A helical minibinder against an antibiotic biosynthesis monooxygenase

A proline lay partway along a helix of the target, an antibiotic biosynthesis monooxygenase from Gammaproteobacteria, presenting its nonpolar ring amid alanines and larger aliphatic side chains. Facing it was a helical minibinder of 87 residues. All structures and binding effects described here were computed from models of the interface, and none was measured.

Target sequence: MSEITLQGYILVPEEDLAAVVAELPMHIALTLQESGCKAFEVTQDSGDARIFRVYEKFSNRSAFEAHQSRVEGSLWGSITANAERHYDISEGS

Starting binder: MSRVRRRALYAAKRAARFVREARKRLKKIKNKKKRKKISYLLSRLEESAEMLKKMAESGDERAEMFLEQFIEMFENLQEYIRDKEAQ

Predicted starting complex, target first:
Amino acid sequence: MSEITLQGYILVPEEDLAAVVAELPMHIALTLQESGCKAFEVTQDSGDARIFRVYEKFSNRSAFEAHQSRVEGSLWGSITANAERHYDISEGS
Amino acid sequence: MSRVRRRALYAAKRAARFVREARKRLKKIKNKKKRKKISYLLSRLEESAEMLKKMAESGDERAEMFLEQFIEMFENLQEYIRDKEAQ
Repeated sequence: MSEITLQGYILVPEEDLAAVVAELPMHIALTLQESGCKAFEVTQDSGDARIFRVYEKFSNRSAFEAHQSRVEGSLWGSITANAERHYDISEGS
Repeated sequence: MSRVRRRALYAAKRAARFVREARKRLKKIKNKKKRKKISYLLSRLEESAEMLKKMAESGDERAEMFLEQFIEMFENLQEYIRDKEAQ
């Protein structure tokens, strides 16, 4: 089974920034506890506060899909619903 | 890991103190929308600090990565909340 890597960024509407920043640590903590999560990093861009750069790695596609399903039902999922997502997803280590 | 554990527990304690003090100040804010916004942010920060503490106490190997991200978020929220309180 091949590792799944997601990297890119999200662009968050300015009115949602504080809520996203406030929920980000919990989102990271919950993701890091997921089975198969190998790496999970989210960093707010120093040049544009609306941009959060994302790097994720999961041991296989099943773990990645389980993560996506949990996010869809989470508080993070709801507060980032209006964010633009710009991701590259690749399979293979 | 003992160094990361101590740093994490210290950061969580600082955040908890900030939340307690900010909640005292919150009682004096008359604007309902501002009060609700700040209260929400403080609740999220408090829960995140408790998670950091739990990860550190359990010896979770991922605690260092989380700690660095938590510190950055905490400093950002401190500035934001204090700015909102001053408006």

At the start, the binder's second and third helices lay along the target helix that carries the proline, P25. Binder S48, F66 and M73 surrounded that ring, and binder R44 formed a salt bridge with target E23. Each mutant was made from, and compared with, the best design up to that point, called the working design.

N76D, in the binder's third helix, was predicted to improve binding. The asparagine had donated or accepted a hydrogen bond at target Q44, whereas the aspartate only grazed Q44 and V21. Elsewhere, binder K37 reached the backbone of target E15 and several nonpolar contacts shifted, but these changes offered no clear explanation. D76 entered the working design.

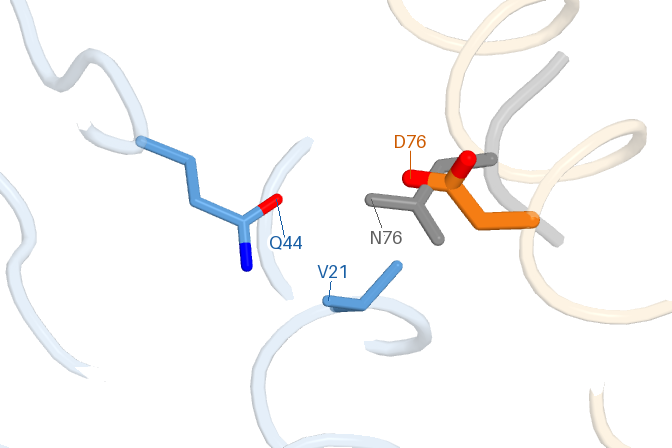
N76D beside target V21 and Q44, with the old side chain in gray, the new one in orange and target residues in blue. In every panel, a dashed line is a polar contact in that particular model; only those that persist from model to model count as bonds in the text.

K24E left predicted binding essentially unchanged. Neither side chain at this position in the binder's first helix made lasting contact with the target, which probably explains why reversing the charge mattered so little. The edit was not kept.

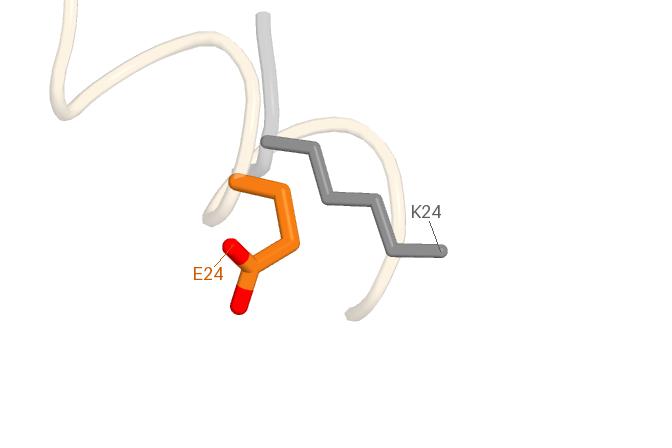
K24E, with no target residue near enough to be drawn.

F66E, in the third helix, brought a predicted loss. The glutamate still lay against target P25 and A29, as the phenylalanine had, and added a hydrogen bond to the A29 backbone. That bond was probably poor compensation for stripping water from a charged group and removing an aromatic ring from a nonpolar surface. F66 stayed.

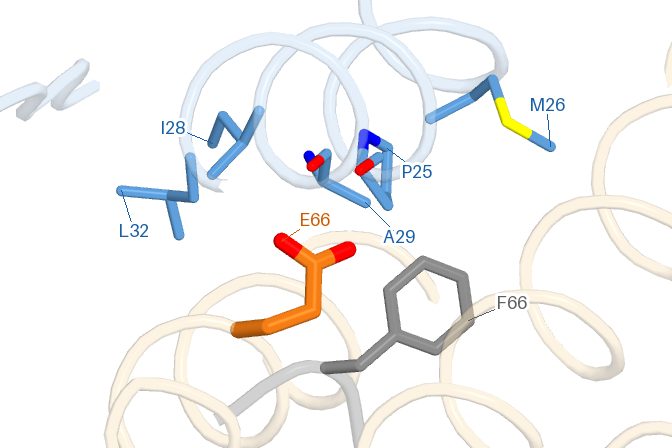
F66E among target P25, M26, I28, A29 and L32.

R62I and F66K together were predicted to impair binding severely. The arginine had rested against target Q33, but the isoleucine found no steady partner. The lysine left target P25 and A29 for L32 and a salt bridge with E41. Uncovering the nonpolar patch may have outweighed the new ion pair, although the two edits could not be judged separately. Both were discarded.

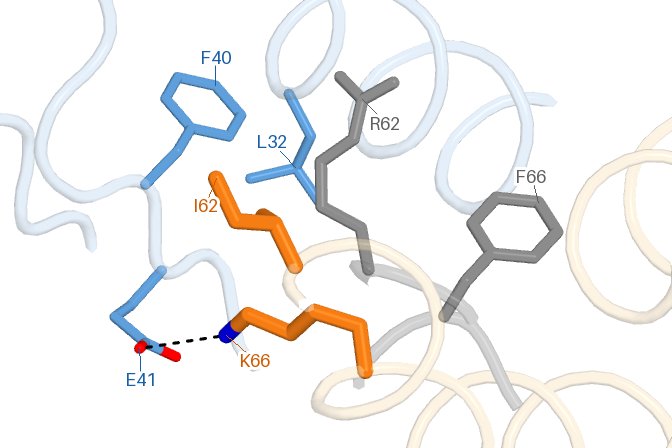
F66K and R62I near target L32, F40 and E41, with the old binder laid onto the new pose.

D60H, in the loop before the third helix, gave a predicted gain. The aspartate had made no lasting contact, while the histidine lay against target Q33. Binder M55 also reached Q33, and binder S48 and M51 regained target P25 and A29, respectively. A flat, largely neutral ring may have helped this end of the binder settle onto the target. H60 was carried forward.

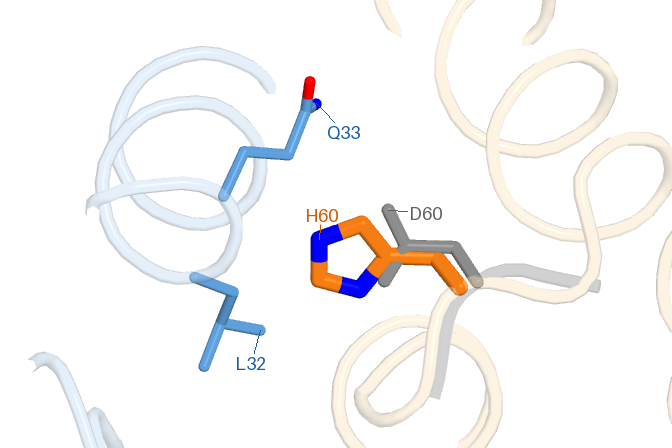
D60H beside target L32 and Q33, with the old binder laid onto the new pose.

The pair L41Y and R62K was predicted to improve binding. In the second helix, the leucine had touched only target A22, whereas the tyrosine spread over A18, A19 and A22; alanines leave a shallow surface that a broad ring can cover. The lysine kept the arginine's hydrogen bonds to the backbone of target L32 and C37, lost the one to E34, and leaned on K38. Binder Y80 also gained a hydrogen bond to target Q44. Neither edit could be credited alone, and both joined the working design.

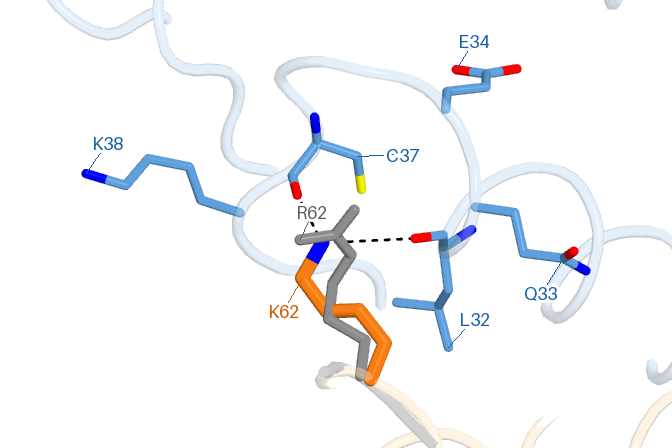
R62K among target L32, Q33, E34, C37 and K38.

Combining S48W with M73E produced a large predicted loss. The serine had sat against target P25 and M26, and the methionine against L24, P25 and I28. The mutant could not be placed reliably on the target, so its contacts were unknown. Crowding by the tryptophan or burial of the glutamate could have been responsible, and both edits were dropped.

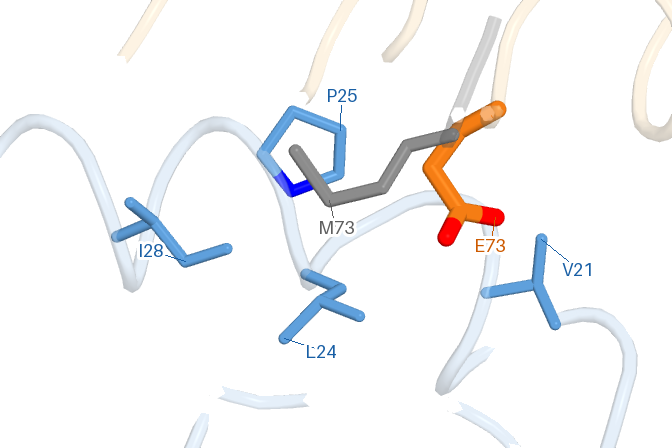
M73E beside target V21, L24, P25 and I28.

M73A, in the third helix, made no appreciable difference to predicted binding. The alanine retained target P25 but fell short of L24 and I28, while binder M51 picked up target M26. The methionine's full length was apparently dispensable, though without a gain the working design kept it.

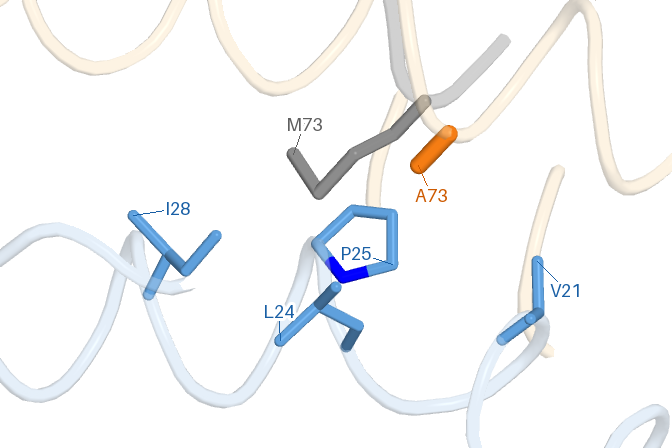
M73A beside target V21, L24, P25 and I28.

E47K with F66Q was predicted to impair binding greatly. Binder position 47 only skimmed target M26, with either charge. The glutamine traded the phenylalanine's nonpolar cover of target P25 and I28 for hydrogen bonds to the backbone of P25 and A29, and binder M55 and H60 let go of target Q33. The result fitted a preference for a nonpolar residue at 66, although E47K may have contributed. Neither edit was retained.

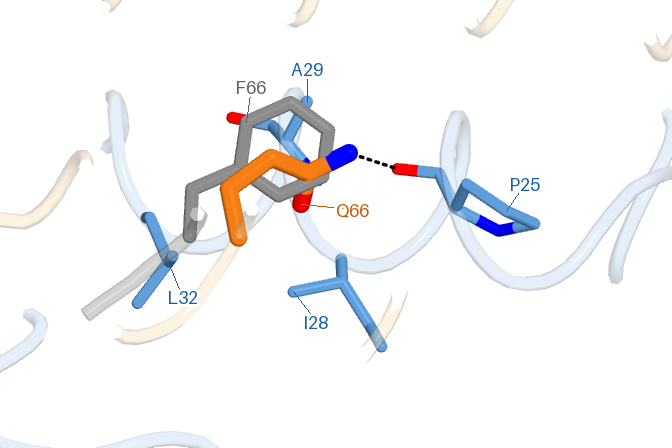
F66Q among target P25, I28, A29 and L32.

For M65Y, in the third helix, the predicted loss was large. The methionine had lain on target L32 and A39. The tyrosine kept L32, exchanged A39 for E41 and hydrogen-bonded to the backbone of V42 in a target strand. Meanwhile binder M55 and H60 lost target Q33, and S48 lost target M26, suggesting that the rigid ring displaced its neighbors. M65 remained.

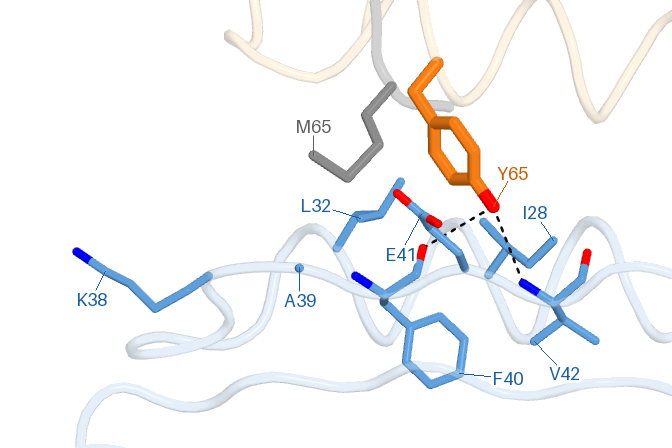
M65Y between target I28 and L32 and the strand residues K38 to V42.

Y80P, late in the third helix, was predicted to impair binding. The tyrosine had covered target L17, A18 and V21 and hydrogen-bonded to Q44; the proline kept none of this. Binder Y41 and L77 also lost nearby contacts. The missing ring, and perhaps proline's tendency to break helices, seemed to loosen this end of the interface. Y80 stayed.

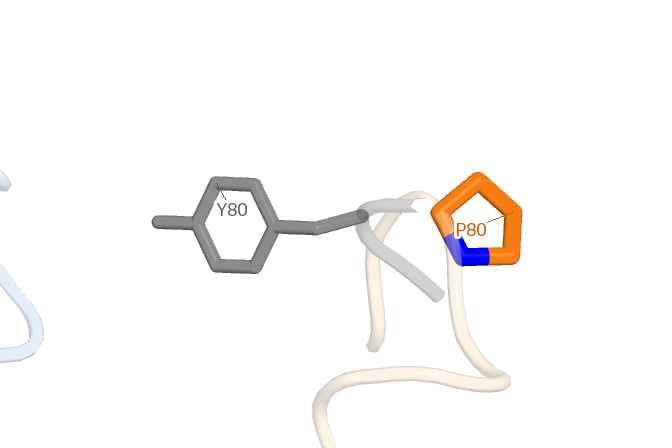
Y80P, with the old binder laid onto the new pose and no target residue near enough to be drawn.

F70L, also in the third helix, led to a large predicted loss. The phenylalanine had only brushed target P25, yet the mutant had no dependable bound arrangement. Direct contacts did not explain this; the ring may instead have supported the binder's own helices. The edit was rejected.

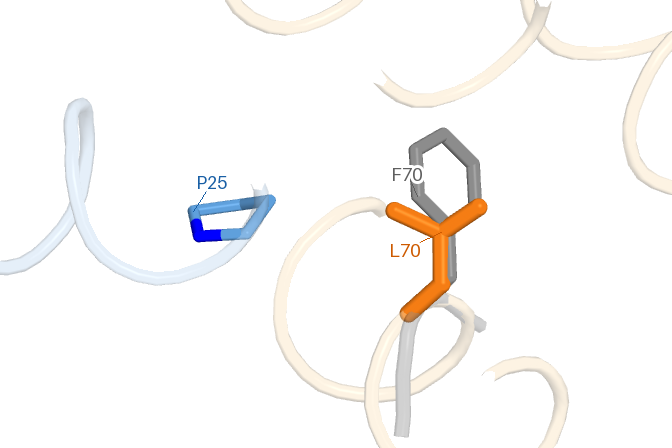
F70L near target P25.

With Y41F, predicted binding stayed about level. The phenylalanine still covered target A18 and A22, though it no longer reached A19. The tyrosine's hydroxyl therefore seemed to add little, and the working design was left as it was.

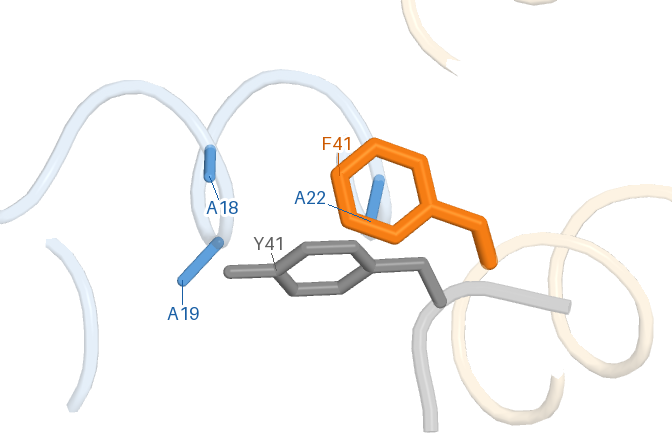
Y41F over target A18, A19 and A22.

S48M and M51I, a turn apart in the second helix, were predicted to impair binding sharply. The serine had fitted against target P25 and M26, and the original methionine against A29. No trustworthy complex emerged for the mutant. A longer side chain at 48 may have held the helices apart, but branching at 51 could also have been at fault. Both edits were set aside.

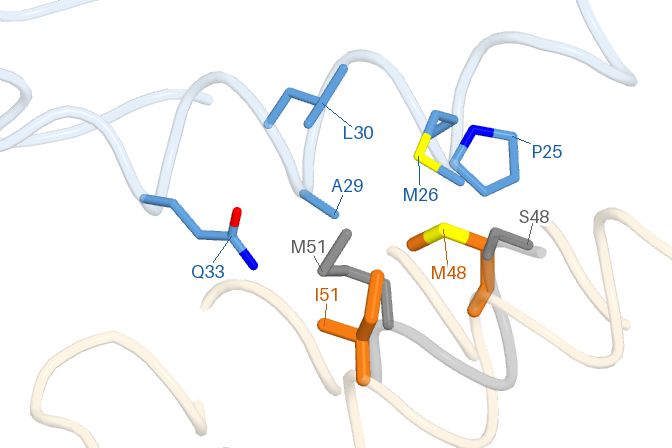
M51I and S48M facing target P25, M26, A29, L30 and Q33.

M55Y, in the second helix, gave a predicted loss. Where the methionine had touched only target Q33, the tyrosine lay against A29, L32 and Q33 and hydrogen-bonded to the backbone of A29 and Q33. However, binder H60 lost target Q33 and K62 lost target K38, so the ring may have won its place at their expense. M55 was kept.

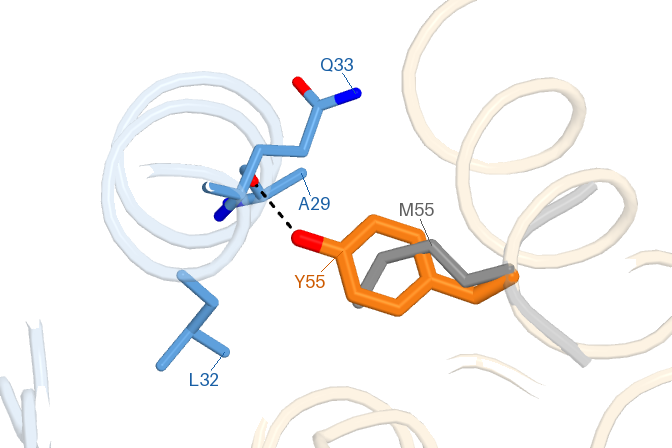
M55Y beside target A29, L32 and Q33.

M73I was predicted to improve binding. The isoleucine held target L24 and P25 and gave up I28, while binder M51 gained target M26 and K62 lost its hydrogen bond to the target L32 backbone. These contacts did not clearly account for the gain. A compact, branched group may have filled the space better than either flexible methionine or small alanine. I73 entered the working design.

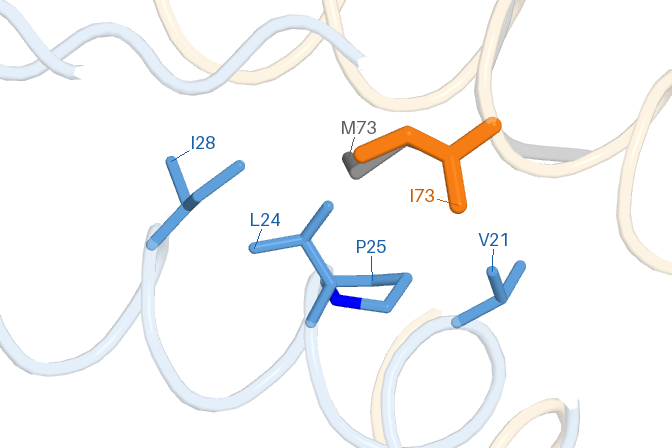
M73I beside target V21, L24, P25 and I28.

M51Q together with F70N incurred a large predicted loss. The glutamine kept target A29 but lost M26, and the asparagine settled against P25, which the phenylalanine had scarcely reached. Binder Y41 and S48 also lost contacts. Both edits put amides in place of nonpolar groups, and the result was consistent with a supporting role for F70 without isolating it. Neither was adopted.

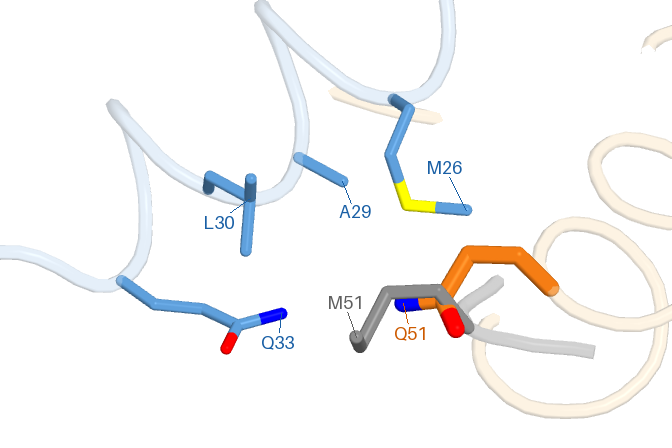
M51Q facing target M26, A29, L30 and Q33.

M51F with M55T was predicted to impair binding. The phenylalanine extended the methionine's reach from target M26 and A29 to L30 and Q33, but the threonine lost its hold on Q33, as did binder H60. Wider coverage at 51 apparently did not offset the disturbance around the loop, whichever edit caused it. Both were discarded.

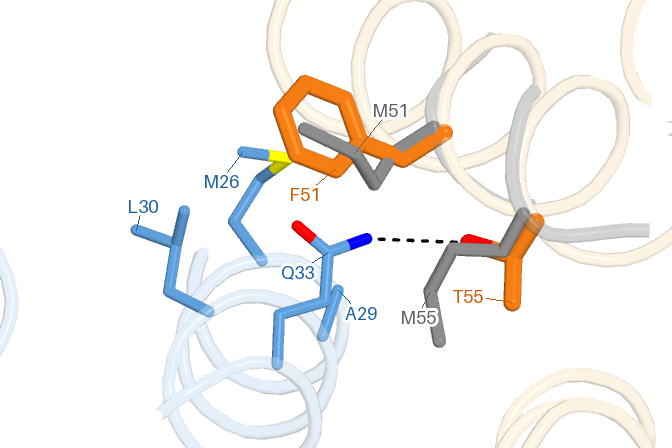
M51F and M55T facing target M26, A29, L30 and Q33.

The best design overall carried L41Y, D60H, R62K, M73I and N76D. It was predicted to bind far better than the starting binder, and its interface was modelled with confidence.

Final binder: MSRVRRRALYAAKRAARFVREARKRLKKIKNKKKRKKISYYLSRLEESAEMLKKMAESGHEKAEMFLEQFIEIFEDLQEYIRDKEAQ

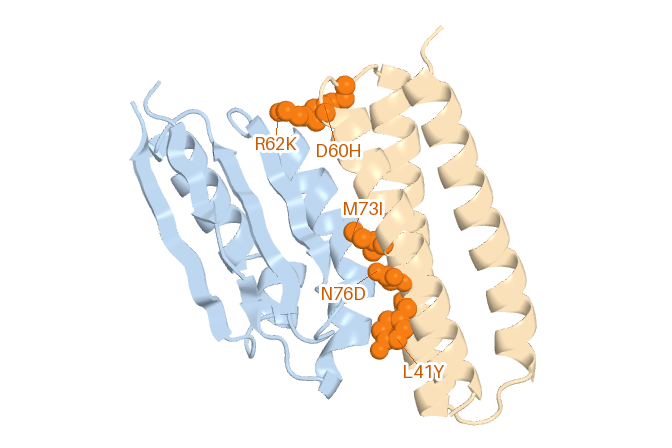
The whole final complex, with the target in pale blue, the binder in pale orange and side chains that differ from the start as orange spheres.

The predictions favored a close, mostly nonpolar fit along the target helix from L17 to Q33. Around target P25, they favored phenylalanine at binder position 66 and isoleucine at 73, with F70 preserved despite its slight contact. Small S48 and flexible M51 accompanied the best designs, although both were changed only in paired edits. The alanine-rich end of the target helix suited aromatic residues: tyrosine or phenylalanine at binder 41 and tyrosine at 80, with L77 alongside. Around target L32 and Q33, the preferred binder residues were methionine at 55 and 65, histidine at 60 and a long basic side chain at 62 able to reach the target backbone. Binder R44, paired with target E23, and Q69, bonded to the backbone of target F40 and V42, supplied polar contacts that were never tested, and aspartate was preferred to asparagine at binder 76 for no evident reason.

The predictions disfavored polar or charged residues at binder 66, proline at 80, and tyrosine at 55 or 65, where new hydrogen bonds came with the loss of neighboring contacts.